A binder for this site on the SRCR domain of human enteropeptidase faces a mixed chemical problem. Exposed strand edges offer backbone hydrogen bonds, while nonpolar side chains lie close to charged and polar ones, so covering the former risks cutting the latter off from water.

Target sequence: VRFFNGTTNNNGLVRFRIQSIWHTACAENWTTQISNDVCQLLGLGSGNSSKPIFPTDGGPFVKLNTAPDGHLILTPSQQCLQDSLIRLQCNHKS

Starting minibinder, 66 residues: QTYVITRAFFRRQRANLRRAKAASGGKRVRLPPEPELQIIPDVATPGEIDRNLAIVDAMLAKLEAK

Co-folded model of the target and the binder:
């Protein structure tokens, strides 16, 4: 998992490598818990802020959700709802 | 296909990281490939291995508390 197009190493678009292809995270269903989990996977503490942004080009994408037991769920997709990506900032820097 | 990041996934990552740390000899090492979902980088320094072990242990502790 990595940031892309950030101003520093603790913010940007979120990308997951699925079947050796980088997928960009959609904004749909994004929650504070997802921000915290992604920042923790990056080793950058908790989530500070997130906001939807609109892409000009796209794909492939990934939709994030949380299972009731707290596991992250990743669903590859060819399109995000409303063409909206997520921009995330974590609390810590590396 | 849908991917769930499970305790089993993190246990596999921990085993791979421990094995890579034991083999590193102070140099960058290649981790076993993760063909379906890659969370941890596939090449790491010893310092990066330790950092990722701490992340994986924290995630396992969180998931096992549920």

The binder meets the target's strands with an N-terminal segment and a central loop, and its two helices reach a target helix. Every structure and outcome here is computed, with no measured affinity behind it. Each round mutates the incumbent, the best design so far.

## Round 1: I39L, P41D, K66Q

In the central loop, I39 pairs its backbone with target V1 and rests against F16, while P41 has no steady partner. Terminal K66 hydrogen-bonds to the backbone of target D69. With all three mutated, the design ranks about level, and the incumbent stays. L39 loses target F16, Q66 loses the hydrogen bond, and D41 forms a salt bridge with target R2, so gains and losses may cancel.

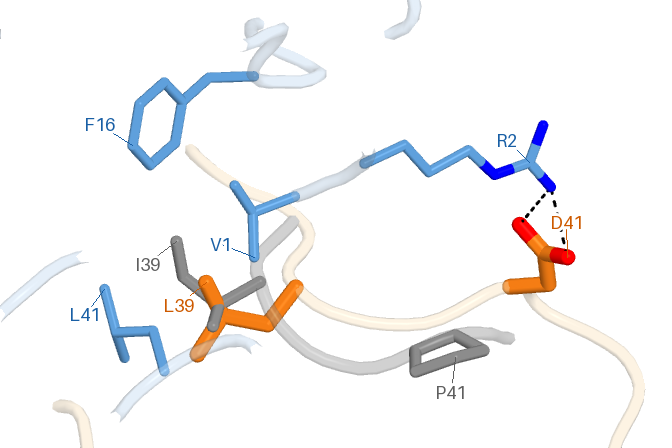
I39L and P41D near target V1, R2, F16 and L41, with old side chains gray, new ones orange and target residues blue. Here and below, any dashes link polar atoms that lie close in one sampled model; only those that persist from model to model count as bonds in the text.

## Round 2: Q38F

Loop residue Q38 holds target R17 through backbone pairing, further hydrogen bonding and packing. The modelled interface deteriorates sharply with phenylalanine. F38 pairs with target V1 instead, and binder E36 takes over R17, suggesting that the loop slips out of register without glutamine's polar side chain.

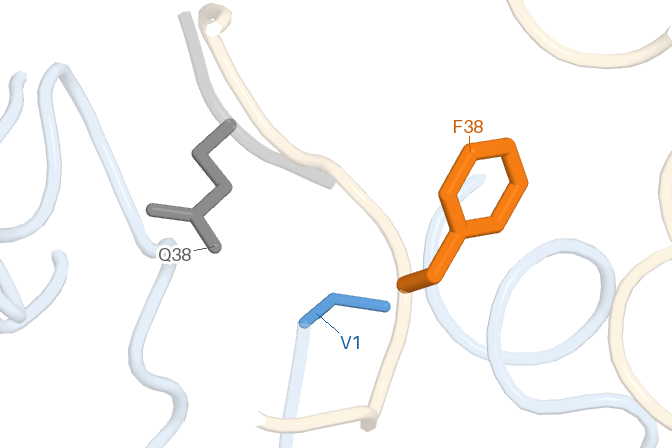
Q38F beside target V1, with the old binder laid onto the new pose.

## Round 3: T2V

Near the binder's N-terminus, T2 hydrogen-bonds to target T75. The valine variant ranks lower. V2 only grazes target I73, L74 and T75; since valine resembles threonine in shape, the missing hydroxyl is the likely cause.

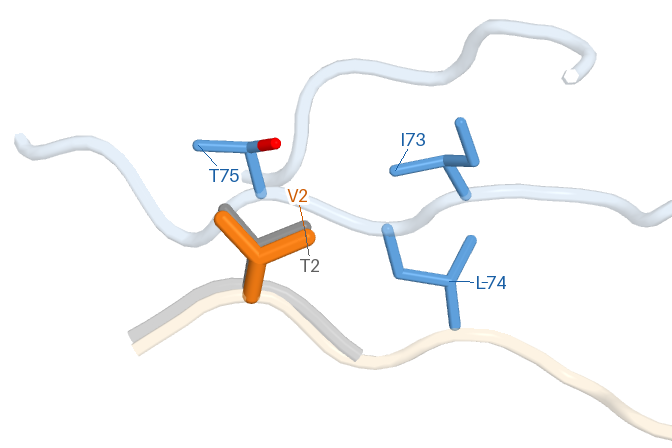
T2V beside target I73, L74 and T75.

## Round 4: I39L

Binder I39, which contacts target V1 and F16, now changes alone. The result is expected to be a weaker binder. L39 keeps both contacts, but hydrogen bonds from binder P35 to target Q19 and binder K62 to target Q40 disappear. Different branching may subtly alter how the binder sits.

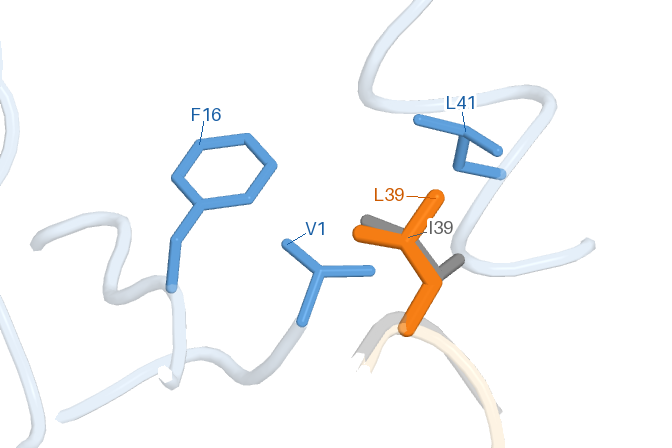
I39L with target V1, F16 and L41.

## Round 5: Y3F

Binder Y3 lies against target I18 and P76, hydrogen-bonds to Q19 and pairs with the backbone of L74. Removing its hydroxyl makes binding less likely, by the model. F3 keeps the packing and pairing but touches Q19 without a hydrogen bond, and binder K62 loses its bond to target Q40. In this background, those losses may outweigh small gains elsewhere.

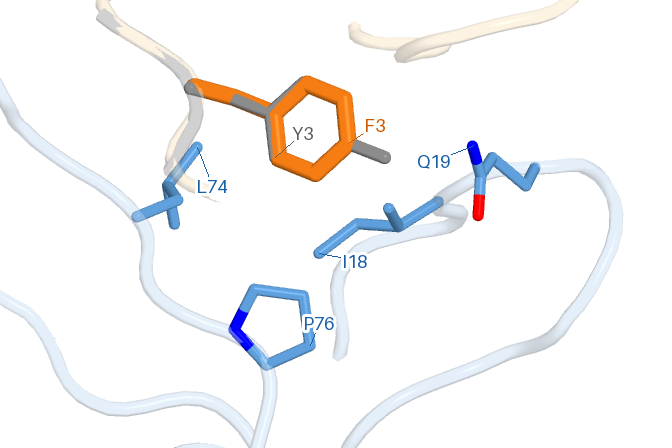
Y3F among target I18, Q19, L74 and P76.

## Round 6: T6S

Just before the binder's first helix, T6 only brushes target H71. Serine ranks higher, and T6S is carried forward. S6 is equally peripheral, but binder T2 now packs against target T75, and binder L63 against target G70. The smaller residue may let the surrounding chain settle.

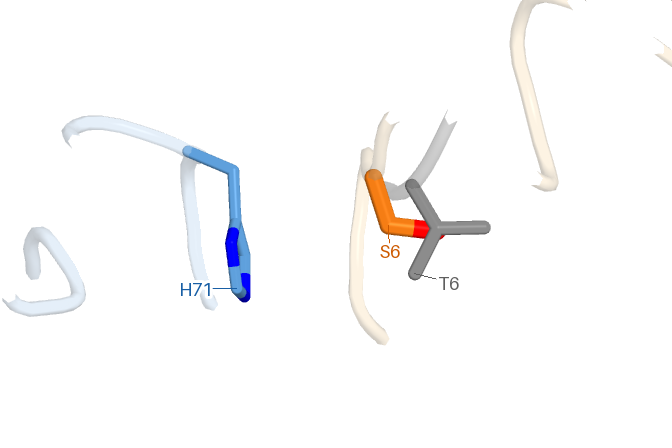
T6S next to target H71.

## Round 7: I5L, R7P, I40F

Binder I5 pairs with the backbone of target L72 and packs against L72 and L74. R7, in the first helix, skims target D69, and loop residue I40 has no lasting contact. The modelled interface improves, and all three mutations join the incumbent. L5 retains target L72, P7 meets target H71, and F40 lightly touches target L41. Proline may stabilize the start of the helix, but no single mutation can take the credit.

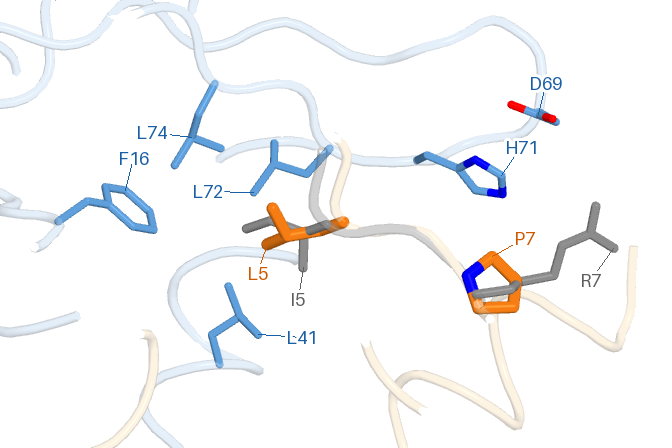
I5L and R7P with target F16, L41, D69, H71, L72 and L74.

## Round 8: Y3F

In the new incumbent, Y3 still contacts target I18, L74 and P76 and hydrogen-bonds to Q19. This time the phenylalanine variant is expected to be a stronger binder, and it is kept. F3 makes the same contacts as in round 5, while binder T2, L5 and L63 gain packing against target I73, L41 and G70, respectively. The intervening mutations apparently change what the hydroxyl is worth.

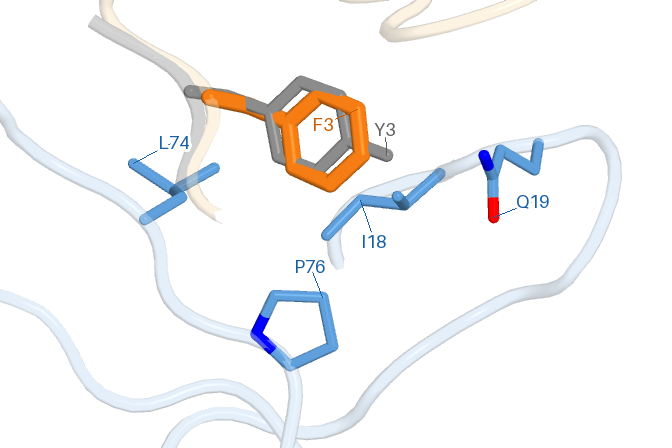
Y3F against target I18, Q19, L74 and P76.

## Round 9: F3Y, I39L, K66Q

Binder F3 packs against target I18, Q19 and P76, binder I39 pairs with target V1, and K66 now has no steady contact. The ranking hardly moves, so none of these mutations is retained. Y3 regains the bond to target Q19 and L39 reaches target F16 and L41, but some N-terminal packing is lost, perhaps offsetting those gains.

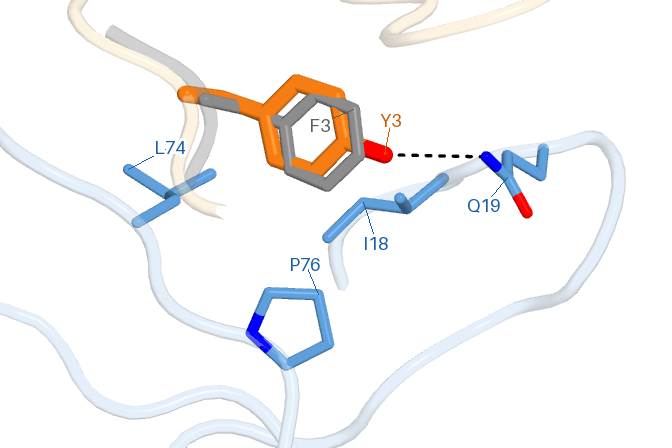
F3Y with target I18, Q19, L74 and P76.

## Round 10: F10L

From the first helix, F10 leans on target L41. With leucine, binding is about as likely by the model, and the incumbent stands. L10 makes no steady contact, but binder I39 picks up L41 and may compensate.

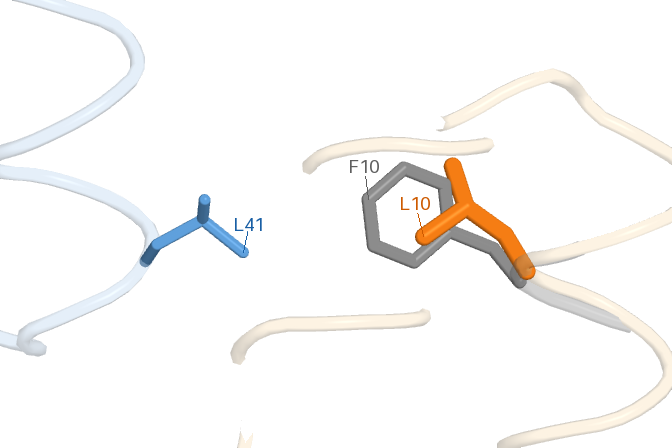
F10L near target L41.

## Round 11: P35S, E36Q, K62L

Binder P35 and E36 form backbone hydrogen bonds with target Q19. In the second helix, K62 makes a salt bridge with target D37 and a hydrogen bond to Q40. This combination ranks lower. Q36 adds a bond to target Q19, but S35 nearly lets go and L62 has no stable partner. Losing proline's rigidity or lysine's polar contacts could each be responsible.

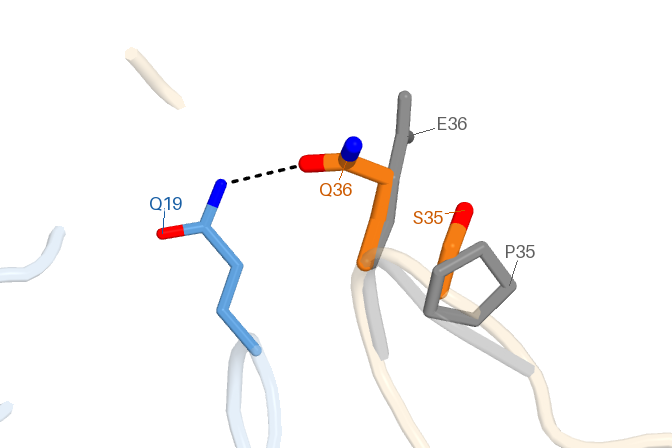
E36Q and P35S beside target Q19.

## Round 12: K62N

Here only binder K62, the partner of target D37 and Q40, is replaced. Predicted binding is essentially unchanged, and lysine stays. N62 gives up the salt bridge but keeps a hydrogen bond to Q40, while binder M59 gains contact with target D37. A neutral polar residue seems sufficient.

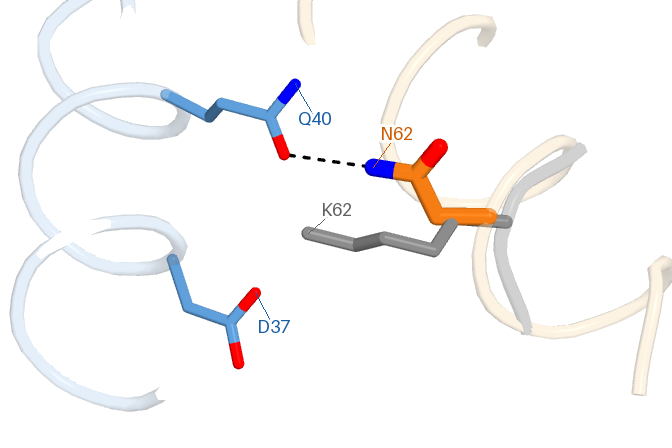
K62N facing target D37 and Q40.

## Round 13: E36T

Binder E36 engages target Q19 through its backbone. Threonine ranks alongside the incumbent without displacing it. T36 preserves that bond, which suggests that glutamate's charge is dispensable.

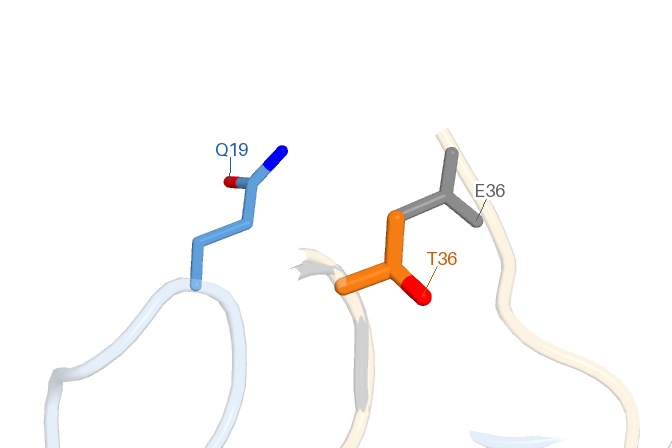
E36T next to target Q19.

## Round 14: L37Y

In the central loop, L37 sits against target L74. The tyrosine variant is expected to be a much weaker binder. Y37 touches more of the target, spanning F16, R17, I18 and L74, yet binder Q38 stops packing against R17. The bulky ring may crowd a space suited to leucine, despite the added contacts.

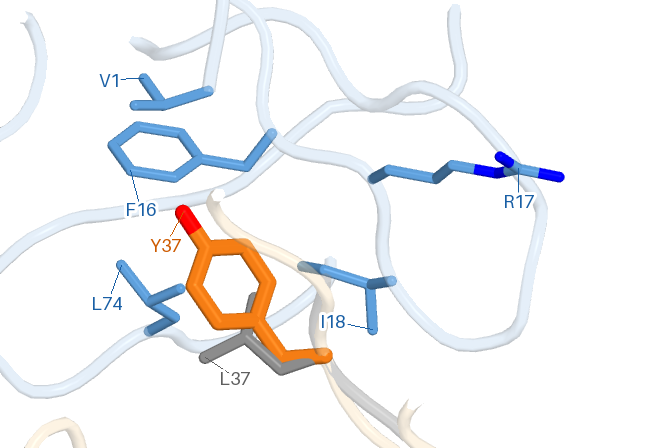
L37Y among target V1, F16, R17, I18 and L74.

## Round 15: F3V

The ring of binder F3 covers target I18, Q19 and P76. Valine leaves the ranking about the same and is not adopted. V3 loses that packing but still pairs with the backbone of target L74. That bond may matter more than the ring, or new contacts from binder L37 and Q38 may compensate.

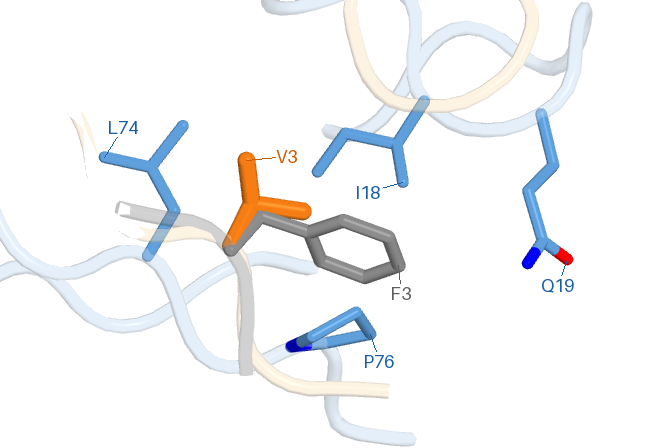
F3V near target I18, Q19, L74 and P76.

## Round 16: L37D

Aspartate replaces binder L37 at its nonpolar contact with target L74. By the model, this design is far less likely to bind. The new residue leaves L74 for target R17 and I18, hydrogen-bonding to the I18 backbone, and binder Q38 loses its backbone pairing with R17. A carboxylate probably suits this nonpolar spot poorly and, like tyrosine, disturbs its neighbor.

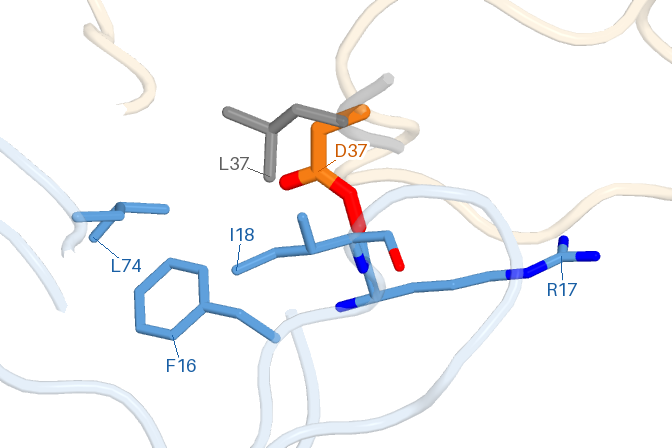
L37D with target F16, R17, I18 and L74.

## Round 17: P7N

In the incumbent, P7 opens the first helix and only grazes target D69. The modelled interface holds steady with asparagine, and proline remains. N7 adds a backbone hydrogen bond to target H71, possibly balanced by lost packing from binder T2 and V4.

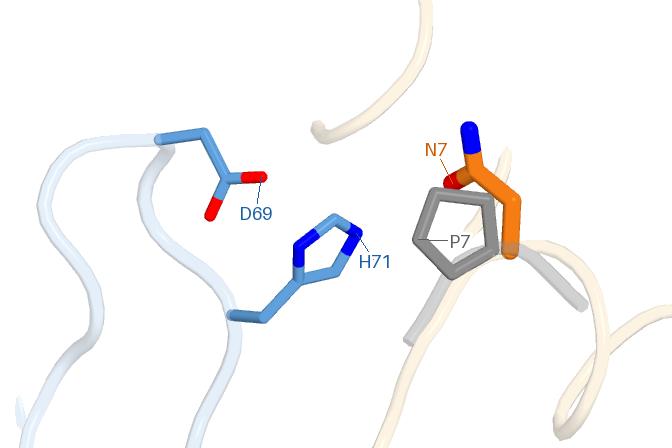
P7N beside target D69 and H71.

## Round 18: E36Y

Binder E36, a backbone partner of target Q19, receives an aromatic side chain. The variant ranks lower. Y36 keeps the bond, and the packing lost at binder L5 and L63 is also lost with the tolerated threonine, so the contacts do not explain the difference.

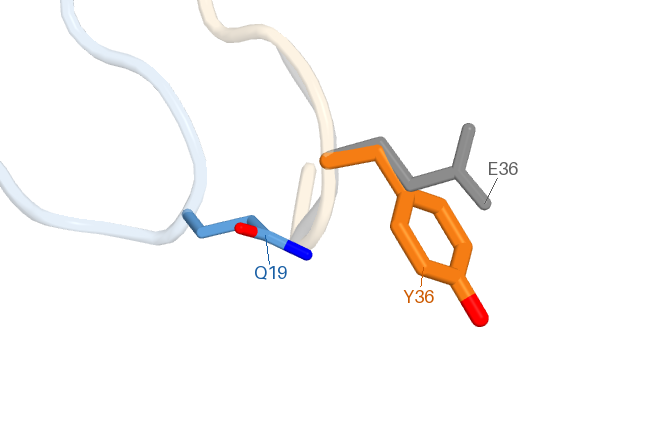
E36Y beside target Q19.

## What the target wants

The best design comes from round 8 and ranks far higher than the start, carrying Y3F, I5L, T6S, R7P and I40F.

Final sequence: QTFVLSPAFFRRQRANLRRAKAASGGKRVRLPPEPELQIFPDVATPGEIDRNLAIVDAMLAKLEAK

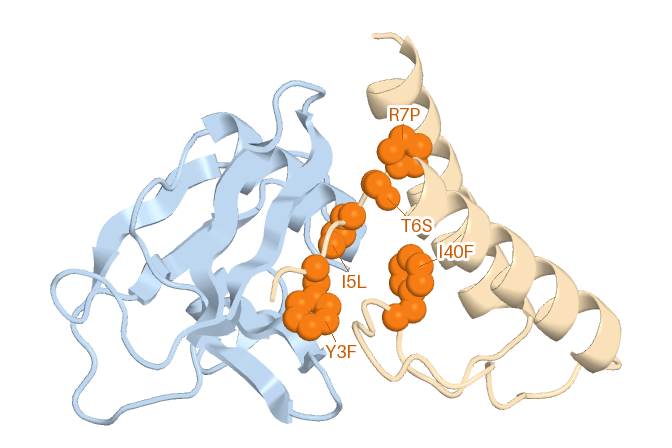
The final complex, with the target pale blue, the binder pale orange and side chains that differ from the start as orange spheres.

The predictions favor backbone pairing along two stretches: binder positions 3 and 5 with target L74 and L72, and binder positions 35, 36, 38 and 39 with target Q19, R17 and V1. Within the binder's central loop, they favor leucine at 37, glutamine at 38 and isoleucine at 39. Near its N-terminus, they prefer threonine at 2 and serine at 6, with L5, P7 and the distant F40 supported only as a group. The preference at position 3 depends on its surroundings, and valine is tolerated there.

The second helix adds nonpolar packing from I55, M59 and L63, and polar contacts from R51 and position 62, where lysine or asparagine serves. Above all, the predictions disfavor tyrosine or aspartate at binder position 37 and phenylalanine at 38, with smaller penalties for valine at 2, tyrosine at 36 and leucine alone at 39.